Researcher: The target is a CsbD-like domain-containing protein from Nitrosomonadales: MNWDHIENNWDDFKGKIKQNWTEISDQQLEMVAGKRDRFARVIQRTYHIGPSEAELQLSDWQNSQINIDGHFYARSPLLHKHF

The starting nanobody, numbered sequentially along its chain: EVQLLESGGGLVQPGGSLRLSCAASGRTSSIKRMGWFRQAPGKGREFVATIYKYGDSTYYGDSVKGRFTISRDNSKNTAYLQMNSLRAEDTAVYYCAAARGYQRLDAGPEAYDYWGQGTQVTVSS

Predicted structure:
Amino acid sequence: MNWDHIENNWDDFKGKIKQNWTEISDQQLEMVAGKRDRFARVIQRTYHIGPSEAELQLSDWQNSQINIDGHFYARSPLLHKHF
Amino acid sequence: EVQLLESGGGLVQPGGSLRLSCAASGRTSSIKRMGWFRQAPGKGREFVATIYKYGDSTYYGDSVKGRFTISRDNSKNTAYLQMNSLRAEDTAVYYCAAARGYQRLDAGPEAYDYWGQGTQVTVSS
Repeated sequence: MNWDHIENNWDDFKGKIKQNWTEISDQQLEMVAGKRDRFARVIQRTYHIGPSEAELQLSDWQNSQINIDGHFYARSPLLHKHF
Repeated sequence: EVQLLESGGGLVQPGGSLRLSCAASGRTSSIKRMGWFRQAPGKGREFVATIYKYGDSTYYGDSVKGRFTISRDNSKNTAYLQMNSLRAEDTAVYYCAAARGYQRLDAGPEAYDYWGQGTQVTVSS
């Protein structure tokens, strides 16, 4: 898992982040600017959770990205809301 | 794809207890939040309880707070609802729900991506 890759490609990850944390705004993501510690604090404030809980959420998301081997294989899968 | 299977519903007397289970299968690593909703006849779906997959933060509907406890076992991909001090107004179909994203814990049913078929809970003398 490599946060340096996420930071260097921040614009490519913003869409996936908003799908995973739907309460985080584009303005907040711009202020984060790919910095992991800033992102963890945005999660804490937005969802009213502590540092340990935010770190667990962030680590889970980061680990799911390692299966992409540092590349986006495709944009996030289309979400079909139709039953 | 994720499937949710509820179990543990049934008939119980007022003041009794039940424990509901919701077993998730399929691509369960995508689940970030699980919750319970209920629907009584002639009413809309009511929020009951929710929990994040990572961390122990929980949120309860006002009508069940102090009586119901949500928990999870991530090794089994299962959420539980321990229902104590049951009352007639708790009679409903209880639905398990799961979401792929983190929303505030008080998010409504539109924030959940997967739903179970429901399990009936009936509280009657």

Modeller: All structures and binding effects here are computed predictions, not measurements.

Researcher: The binder's Asp113, in CDR3, makes no lasting contact with the target. Would you expect better or worse binding after D113N?

Modeller: Neither, predicted binding is similar. Asparagine makes no lasting contact either, so this charge seems unimportant. The starting design remains the incumbent, the best so far.

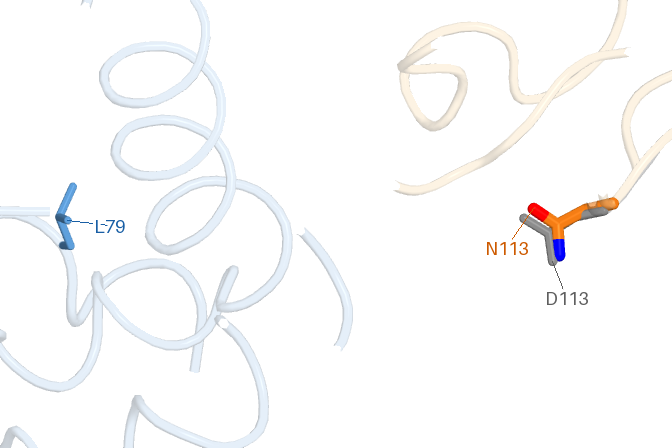
D113N near the target's Leu79, with the old side chain gray, the new one orange and target residues blue. Each close-up shows one of several predicted models, with close polar atoms joined by dashes; the text goes by what most predictions agree on, which may be fewer bonds.

Researcher: Tell me whether I31A, A99S and Q103I together affect binding. Ile31 in CDR1 and Ala99 in CDR3 have no stable contacts, while Gln103 rests against the target's Thr22.

Modeller: They seem to: predicted binding improves, and this variant becomes the incumbent. Ala31 and Ser99 stay unengaged, and Ile103 only grazes the target's Tyr47. The binder repositions, its Arg33 and Tyr52 meeting the target's Glu53 while its Tyr102 loses backbone hydrogen bonds. No single swap can take the credit.

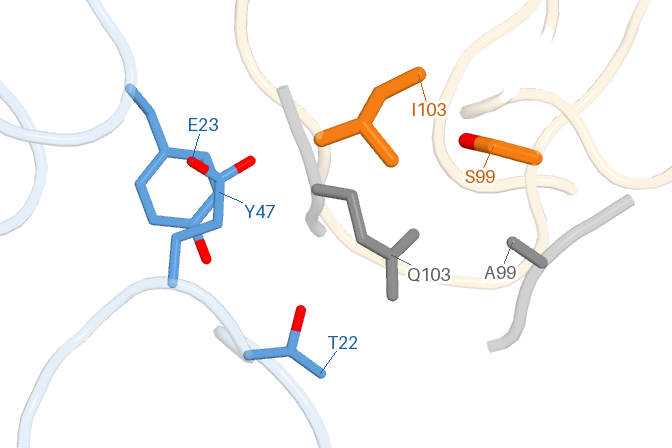
Q103I and A99S, with the target's Thr22, Glu23 and Tyr47.

Researcher: Arg104, in CDR3, lies against the target's Tyr47 and forms a salt bridge with its Glu23. Does R104S help or hurt?

Modeller: It hurts badly in the prediction. Serine keeps the Tyr47 contact but loses Glu23, and the binder's Asp106 loses its hydrogen bond to the target's His48. Serine probably lacks the reach and charge to hold this patch.

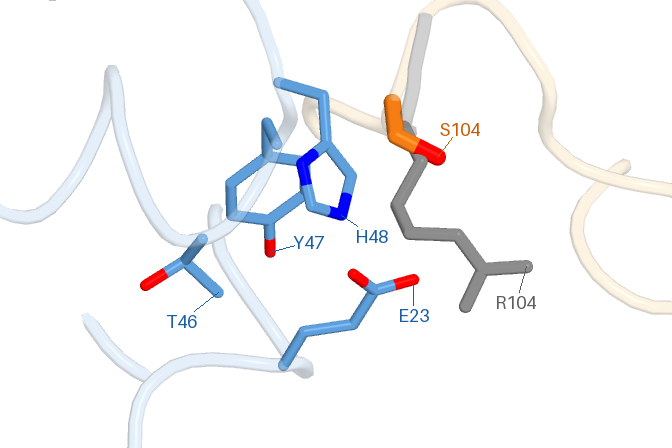
R104S, with the target's Glu23, Tyr47 and His48.

Researcher: Tyr102, also in CDR3, nestles against the target's Asn20, Trp21 and Gln57, and hydrogen-bonds to Asp60 and the Gln57 backbone. Report the expected outcome of Y102S.

Modeller: Likely severely impaired relative to the incumbent. No reliable binding arrangement emerges, so there are no new contacts to describe. Serine retains a hydroxyl but removes the broad ring, which I suspect anchors the loop.

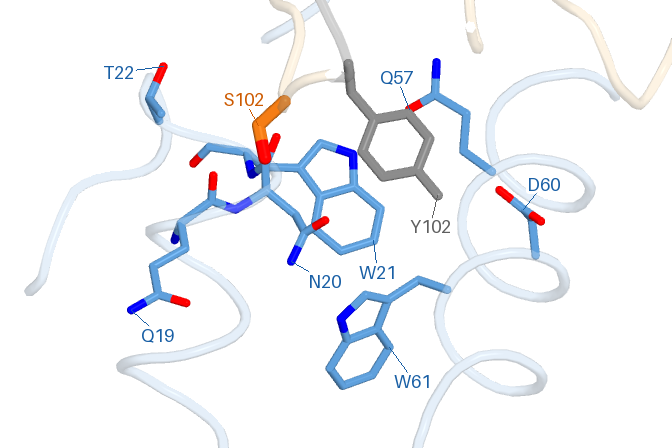
Y102S laid onto the earlier pose, with the target's Asn20, Trp21, Gln57 and Asp60.

Researcher: Tyr54, in CDR2, leans on the target's Asp60, Ile103 grazes its Tyr47, and Arg104 holds its Glu23 and Tyr47. I'm curious whether Y54R, I103H and R104K leave the target bound more firmly.

Modeller: No, less firmly, by prediction. Arg54 still meets Asp60, and His103 hydrogen-bonds to the target's Thr22. Lys104 touches Glu23 without a salt bridge, and the binder shifts, losing its Arg33 and Tyr52 contacts with the target's Glu53. The blame cannot be divided from this variant alone.

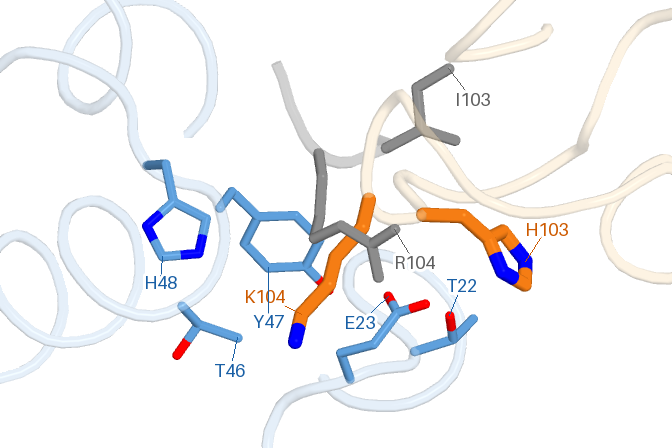
R104K and I103H, with the target's Thr22, Glu23 and Tyr47.

Researcher: Tell me whether Y102V, R104I and D106N leave binding better or worse. The old CDR3 residues contact the target around Trp21, Glu23 and His48, respectively.

Modeller: Far worse, as modelled, with no trustworthy placement of the binder. Losing the ring or the arginine is already costly alone, so this says little about Asn106.

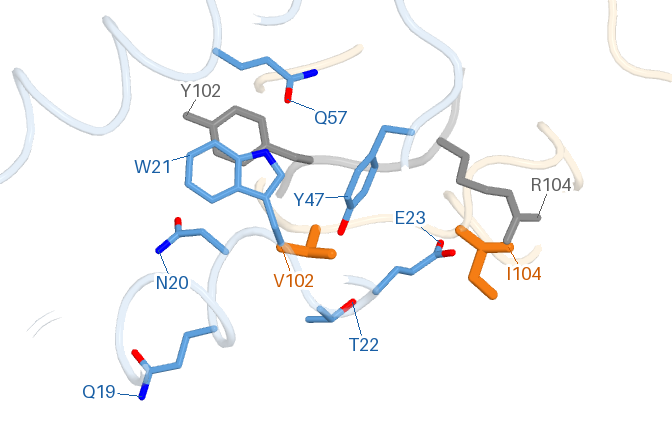
Y102V and R104I laid onto the earlier pose, with the target's Trp21, Glu23 and Tyr47.

Researcher: Tyr52, in CDR2, lies along a target helix at Glu53, Leu56 and Gln57. Would binding be better or worse after Y52P?

Modeller: Worse, the prediction suggests. Proline merely brushes Glu53, and the binder's CDR3 loses its salt bridge to the target's Glu23. Proline probably covers too little of the helix, and may also constrain the backbone.

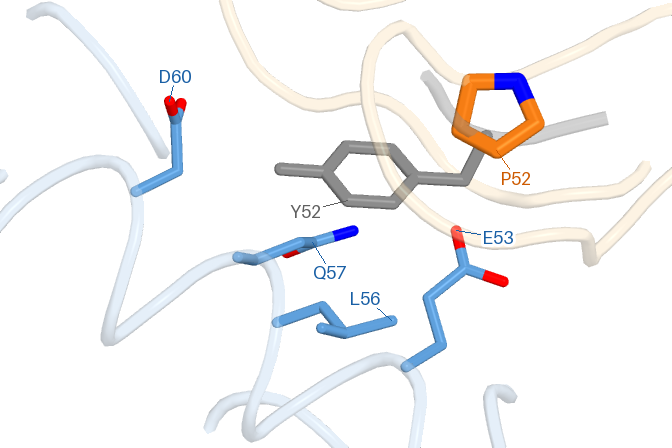
Y52P, with the target's Glu53, Leu56 and Gln57.

Researcher: Tell me whether Y102F affects binding. The tyrosine both contacts the target's Asn20, Trp21 and Gln57 and hydrogen-bonds to Gln57 and Asp60.

Modeller: It doesn't appear to in the prediction, so Tyr102 stays. Phenylalanine keeps the packing and drops those hydrogen bonds. Given the serine result, the ring seems to matter much more than the hydroxyl.

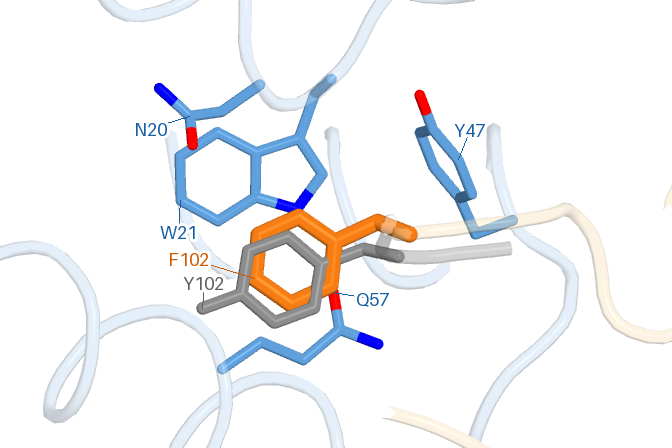
Y102F, with the target's Asn20, Trp21, Tyr47 and Gln57.

Researcher: Gly55 in CDR2 skims the target's Leu56, Tyr102 sits against its Trp21, and Ile103 grazes its Tyr47. Do G55S, Y102D and I103N help or hurt?

Modeller: They are predicted to hurt greatly, leaving no dependable pose. Replacing the ring with a small charged group could be enough to explain that, though the swaps are not separated.

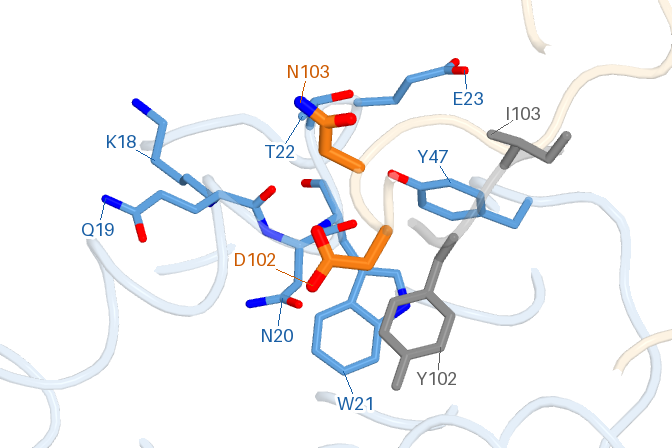
Y102D and I103N laid onto the earlier pose, with the target's Asn20, Trp21 and Tyr47.

Researcher: Report the expected outcome of Y54R alone, where tyrosine leans on the target's Asp60.

Modeller: Likely impaired. Arginine touches Asp60 but forms no salt bridge, despite the opposite charges. The binder shifts, its Ser57 losing the target's Glu53 and its Arg104 losing the salt bridge to Glu23. A nearby acid apparently does not guarantee that a positive charge pays off.

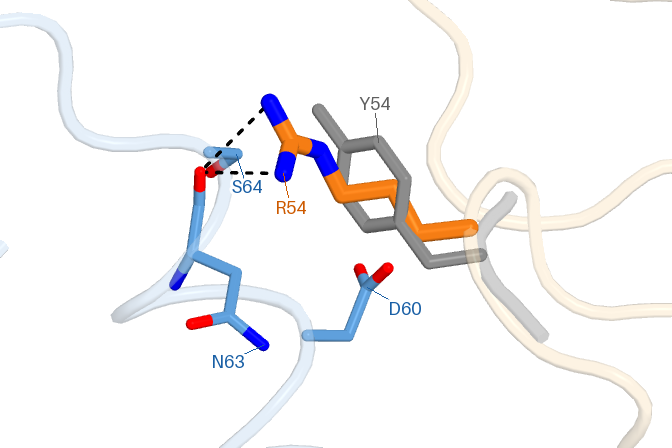
Y54R, with the target's Asp60, Asn63 and Ser64.

Researcher: Ser99 has no stable contact, Ile103 grazes the target's Tyr47, and Arg104 pairs with its Glu23. Do S99A, I103H and R104K leave the target held more firmly?

Modeller: No, predicted binding is weaker. Ala99 stays unengaged, His103 hydrogen-bonds to the target's Thr22, and Lys104 meets Glu23 without a salt bridge. The binder again shifts and its Tyr52 loses contacts. The histidine and lysine pairing looks unfavorable even with Tyr54 retained, though either could be responsible.

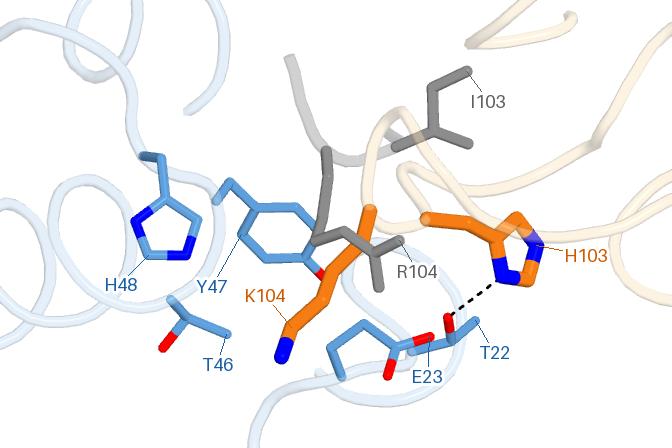
R104K and I103H, with the target's Thr22, Glu23 and Tyr47.

Researcher: The binder's Ser57, in CDR2, touches and hydrogen-bonds to the target's Glu53. Tell me whether S57T leaves binding better or worse.

Modeller: Worse, as computed. Threonine contacts the target's Leu56 instead, and the binder's Leu105 and Asp106 lose hydrogen bonds to the target's Tyr47 and His48. The extra methyl may keep the hydroxyl from facing Glu53.

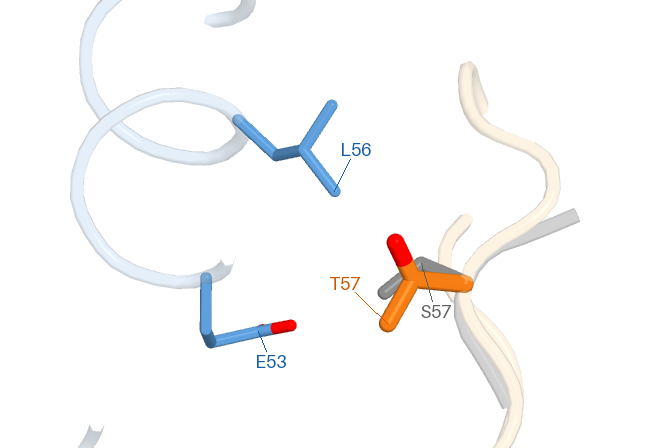
S57T, with the target's Glu53 and Leu56.

Researcher: Would binding be better or worse after Y52L, Y102W and R104K? The old residues contact the target around Glu53, Trp21 and Glu23, respectively.

Modeller: Worse, according to the prediction. Leu52 hardly reaches Glu53, and Lys104 leaves Glu23, lying against the target's Tyr47 and His48. Trp102 keeps the ring contacts in a shifted pose, so it may fit, but its own effect is unresolved.

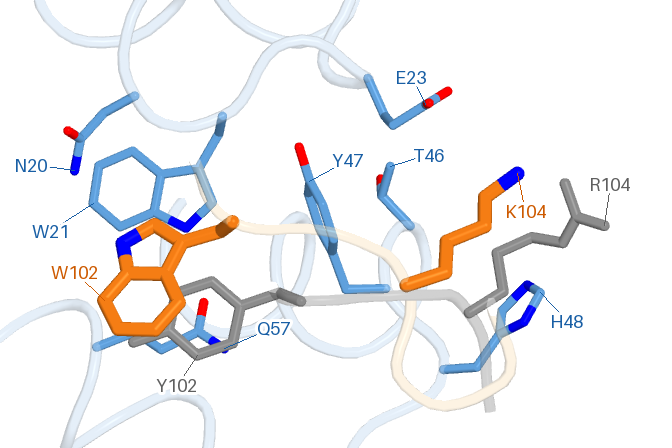
Y102W and R104K, with the target's Trp21, Glu23, Tyr47 and His48.

Researcher: Arg33, in CDR1, forms a salt bridge with the target's Glu53. Tell me whether R33I affects binding.

Modeller: It seems to: predicted binding improves, making this the incumbent. Isoleucine has no persistent target contact. The binder shifts, and its Tyr102 regains backbone hydrogen bonds to the target's Asn20 and Thr22, while its Tyr52 keeps only Glu53. Removing arginine may let CDR3 settle better, although those bonds also appear in weaker variants and cannot be the whole explanation.

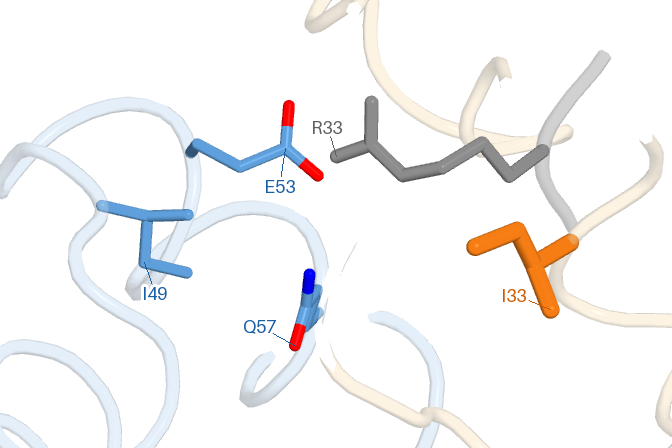
R33I, with the target's Ile49, Glu53 and Gln57.

Researcher: With Tyr52 now resting on the target's Glu53, does Y52L alone help or hurt?

Modeller: It hurts heavily in the prediction. Leucine meets the target's Leu56 and Asp60 instead, and as the binder moves, its Ser57 also loses Glu53. Tyrosine probably helps hold CDR2 in register along the helix, which a smaller hydrophobic group fails to do.

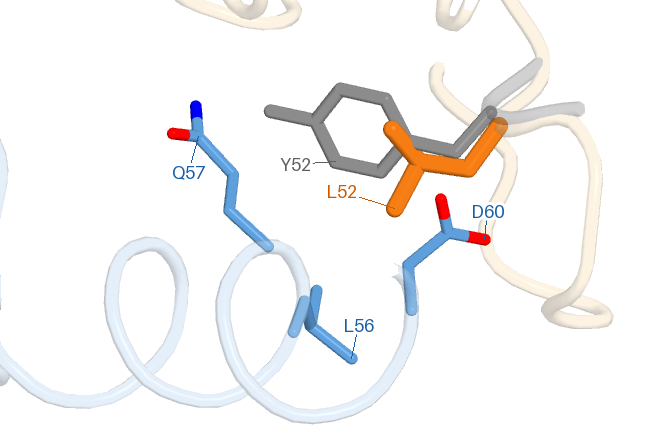
Y52L, with the target's Leu56, Gln57 and Asp60.

Researcher: The binder's Asp56, in CDR2, only brushes the target's Glu53. Report the expected outcome of D56G.

Modeller: Likely impaired. Glycine brushes Glu53 too, so the contacts don't explain it. Added loop flexibility is one possibility.

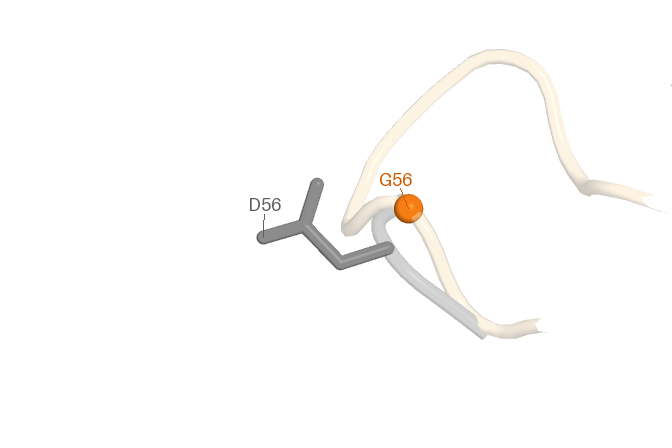
D56G, with no target residue close enough to draw.

Researcher: Arg27 in CDR1 has no stable contact, and Ile103 skims the target's Thr22, Glu23 and Tyr47. Arg104 now lies on the target's Tyr47 and hydrogen-bonds to its His48. I'm curious whether R27V, I103S and R104T give firmer binding.

Modeller: No, much weaker binding is predicted. Val27 stays unengaged and Ser103 skims the same residues, while Thr104 loses the hydrogen bond and scarcely reaches Tyr47. That fits a need for a long side chain at 104, though the other swaps may contribute.

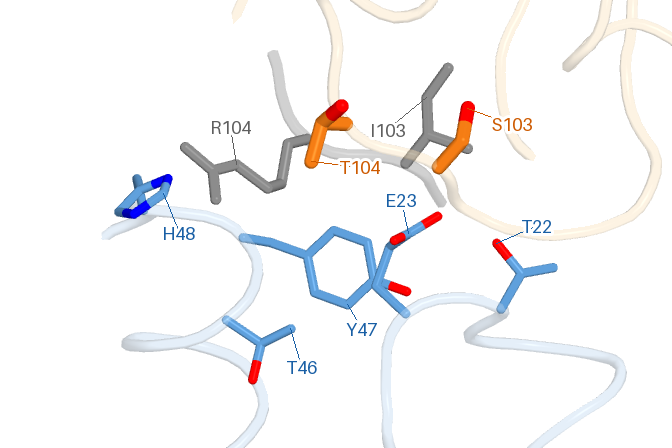
R104T and I103S, with the target's Glu23, Tyr47 and His48.

Researcher: Tyr54 still leans on the target's Asp60. Tell me whether Y54L leaves binding better or worse.

Modeller: Better, as predicted, and it becomes the incumbent. Leucine keeps the same contact, so the contacts offer no clear reason. A compact, uncharged side chain may fit against this helix more easily than tyrosine or arginine.

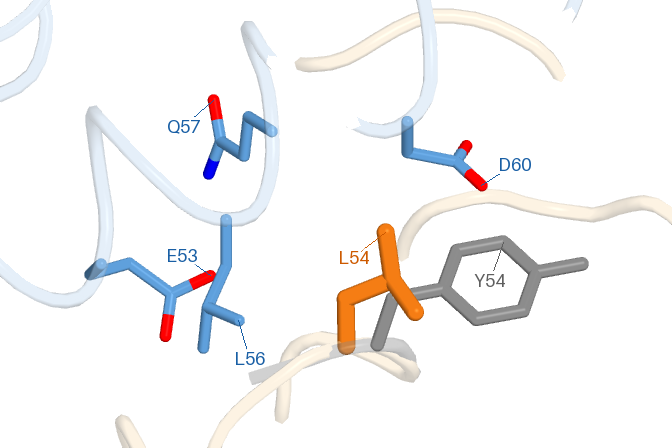
Y54L, with the target's Leu56, Gln57 and Asp60.

Researcher: Tyr52 rests on the target's Glu53, Tyr102 is seated among its Asn20, Trp21, Tyr47 and Gln57, and Ile103 skims its Thr22, Glu23 and Tyr47. Would binding be better or worse after Y52R, Y102F and I103Q?

Modeller: Far worse in the prediction, with no credible pose. Phenylalanine is tolerated in an earlier background and other replacements of Tyr52 fare poorly, so I suspect Arg52, without being able to isolate it.

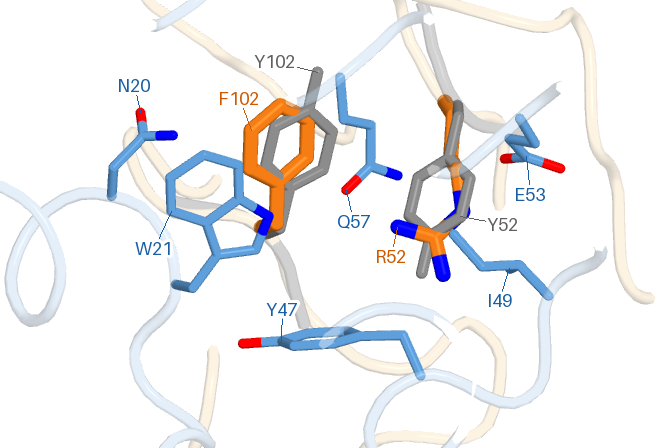
Y102F and Y52R, with the target's Trp21, Tyr47, Glu53 and Gln57.

Researcher: Which design comes out best overall?

Modeller: The one carrying I31A, R33I, Y54L, A99S and Q103I, predicted to bind far better than the start, with a confidently modelled interface: EVQLLESGGGLVQPGGSLRLSCAASGRTSSAKIMGWFRQAPGKGREFVATIYKLGDSTYYGDSVKGRFTISRDNSKNTAYLQMNSLRAEDTAVYYCAASRGYIRLDAGPEAYDYWGQGTQVTVSS

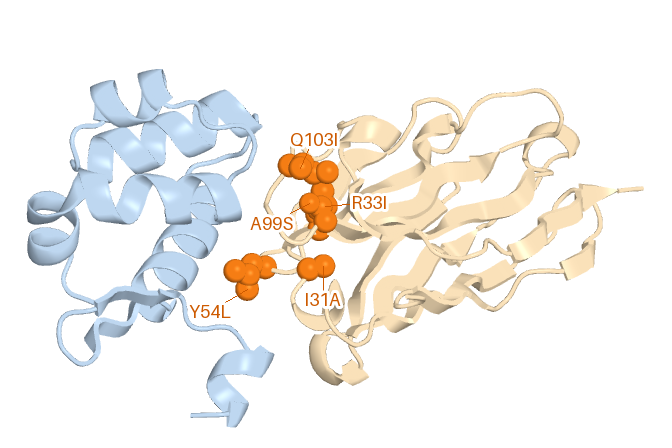
The final complex, with the target pale blue, the binder pale orange and the changed side chains as orange spheres.

Researcher: What does this target want from a binder?

Modeller: The predictions favor an aromatic ring at binder position 102, against the target's Asn20, Trp21, Tyr47 and Gln57, with the backbone there hydrogen-bonding to Asn20 and Thr22. Tyrosine and phenylalanine look comparable. At 104 they favor arginine, whose long side chain reaches the target's Tyr47 and, depending on the pose, Glu23 or His48.

Along the target's helix, they favor the binder's Tyr52 and Ser57 at Glu53 and its Leu54 at Asp60, with Asp56 retained in the binder's loop. Isoleucine is preferred over arginine at binder position 33. The binder's Ser30 also touches the target's Pro77, though its importance is untested.

They argue against small side chains at 102 or 104, replacing Tyr52, or branching at 57. They also caution against placing arginine at 33 or 54 simply because the target offers an acid nearby.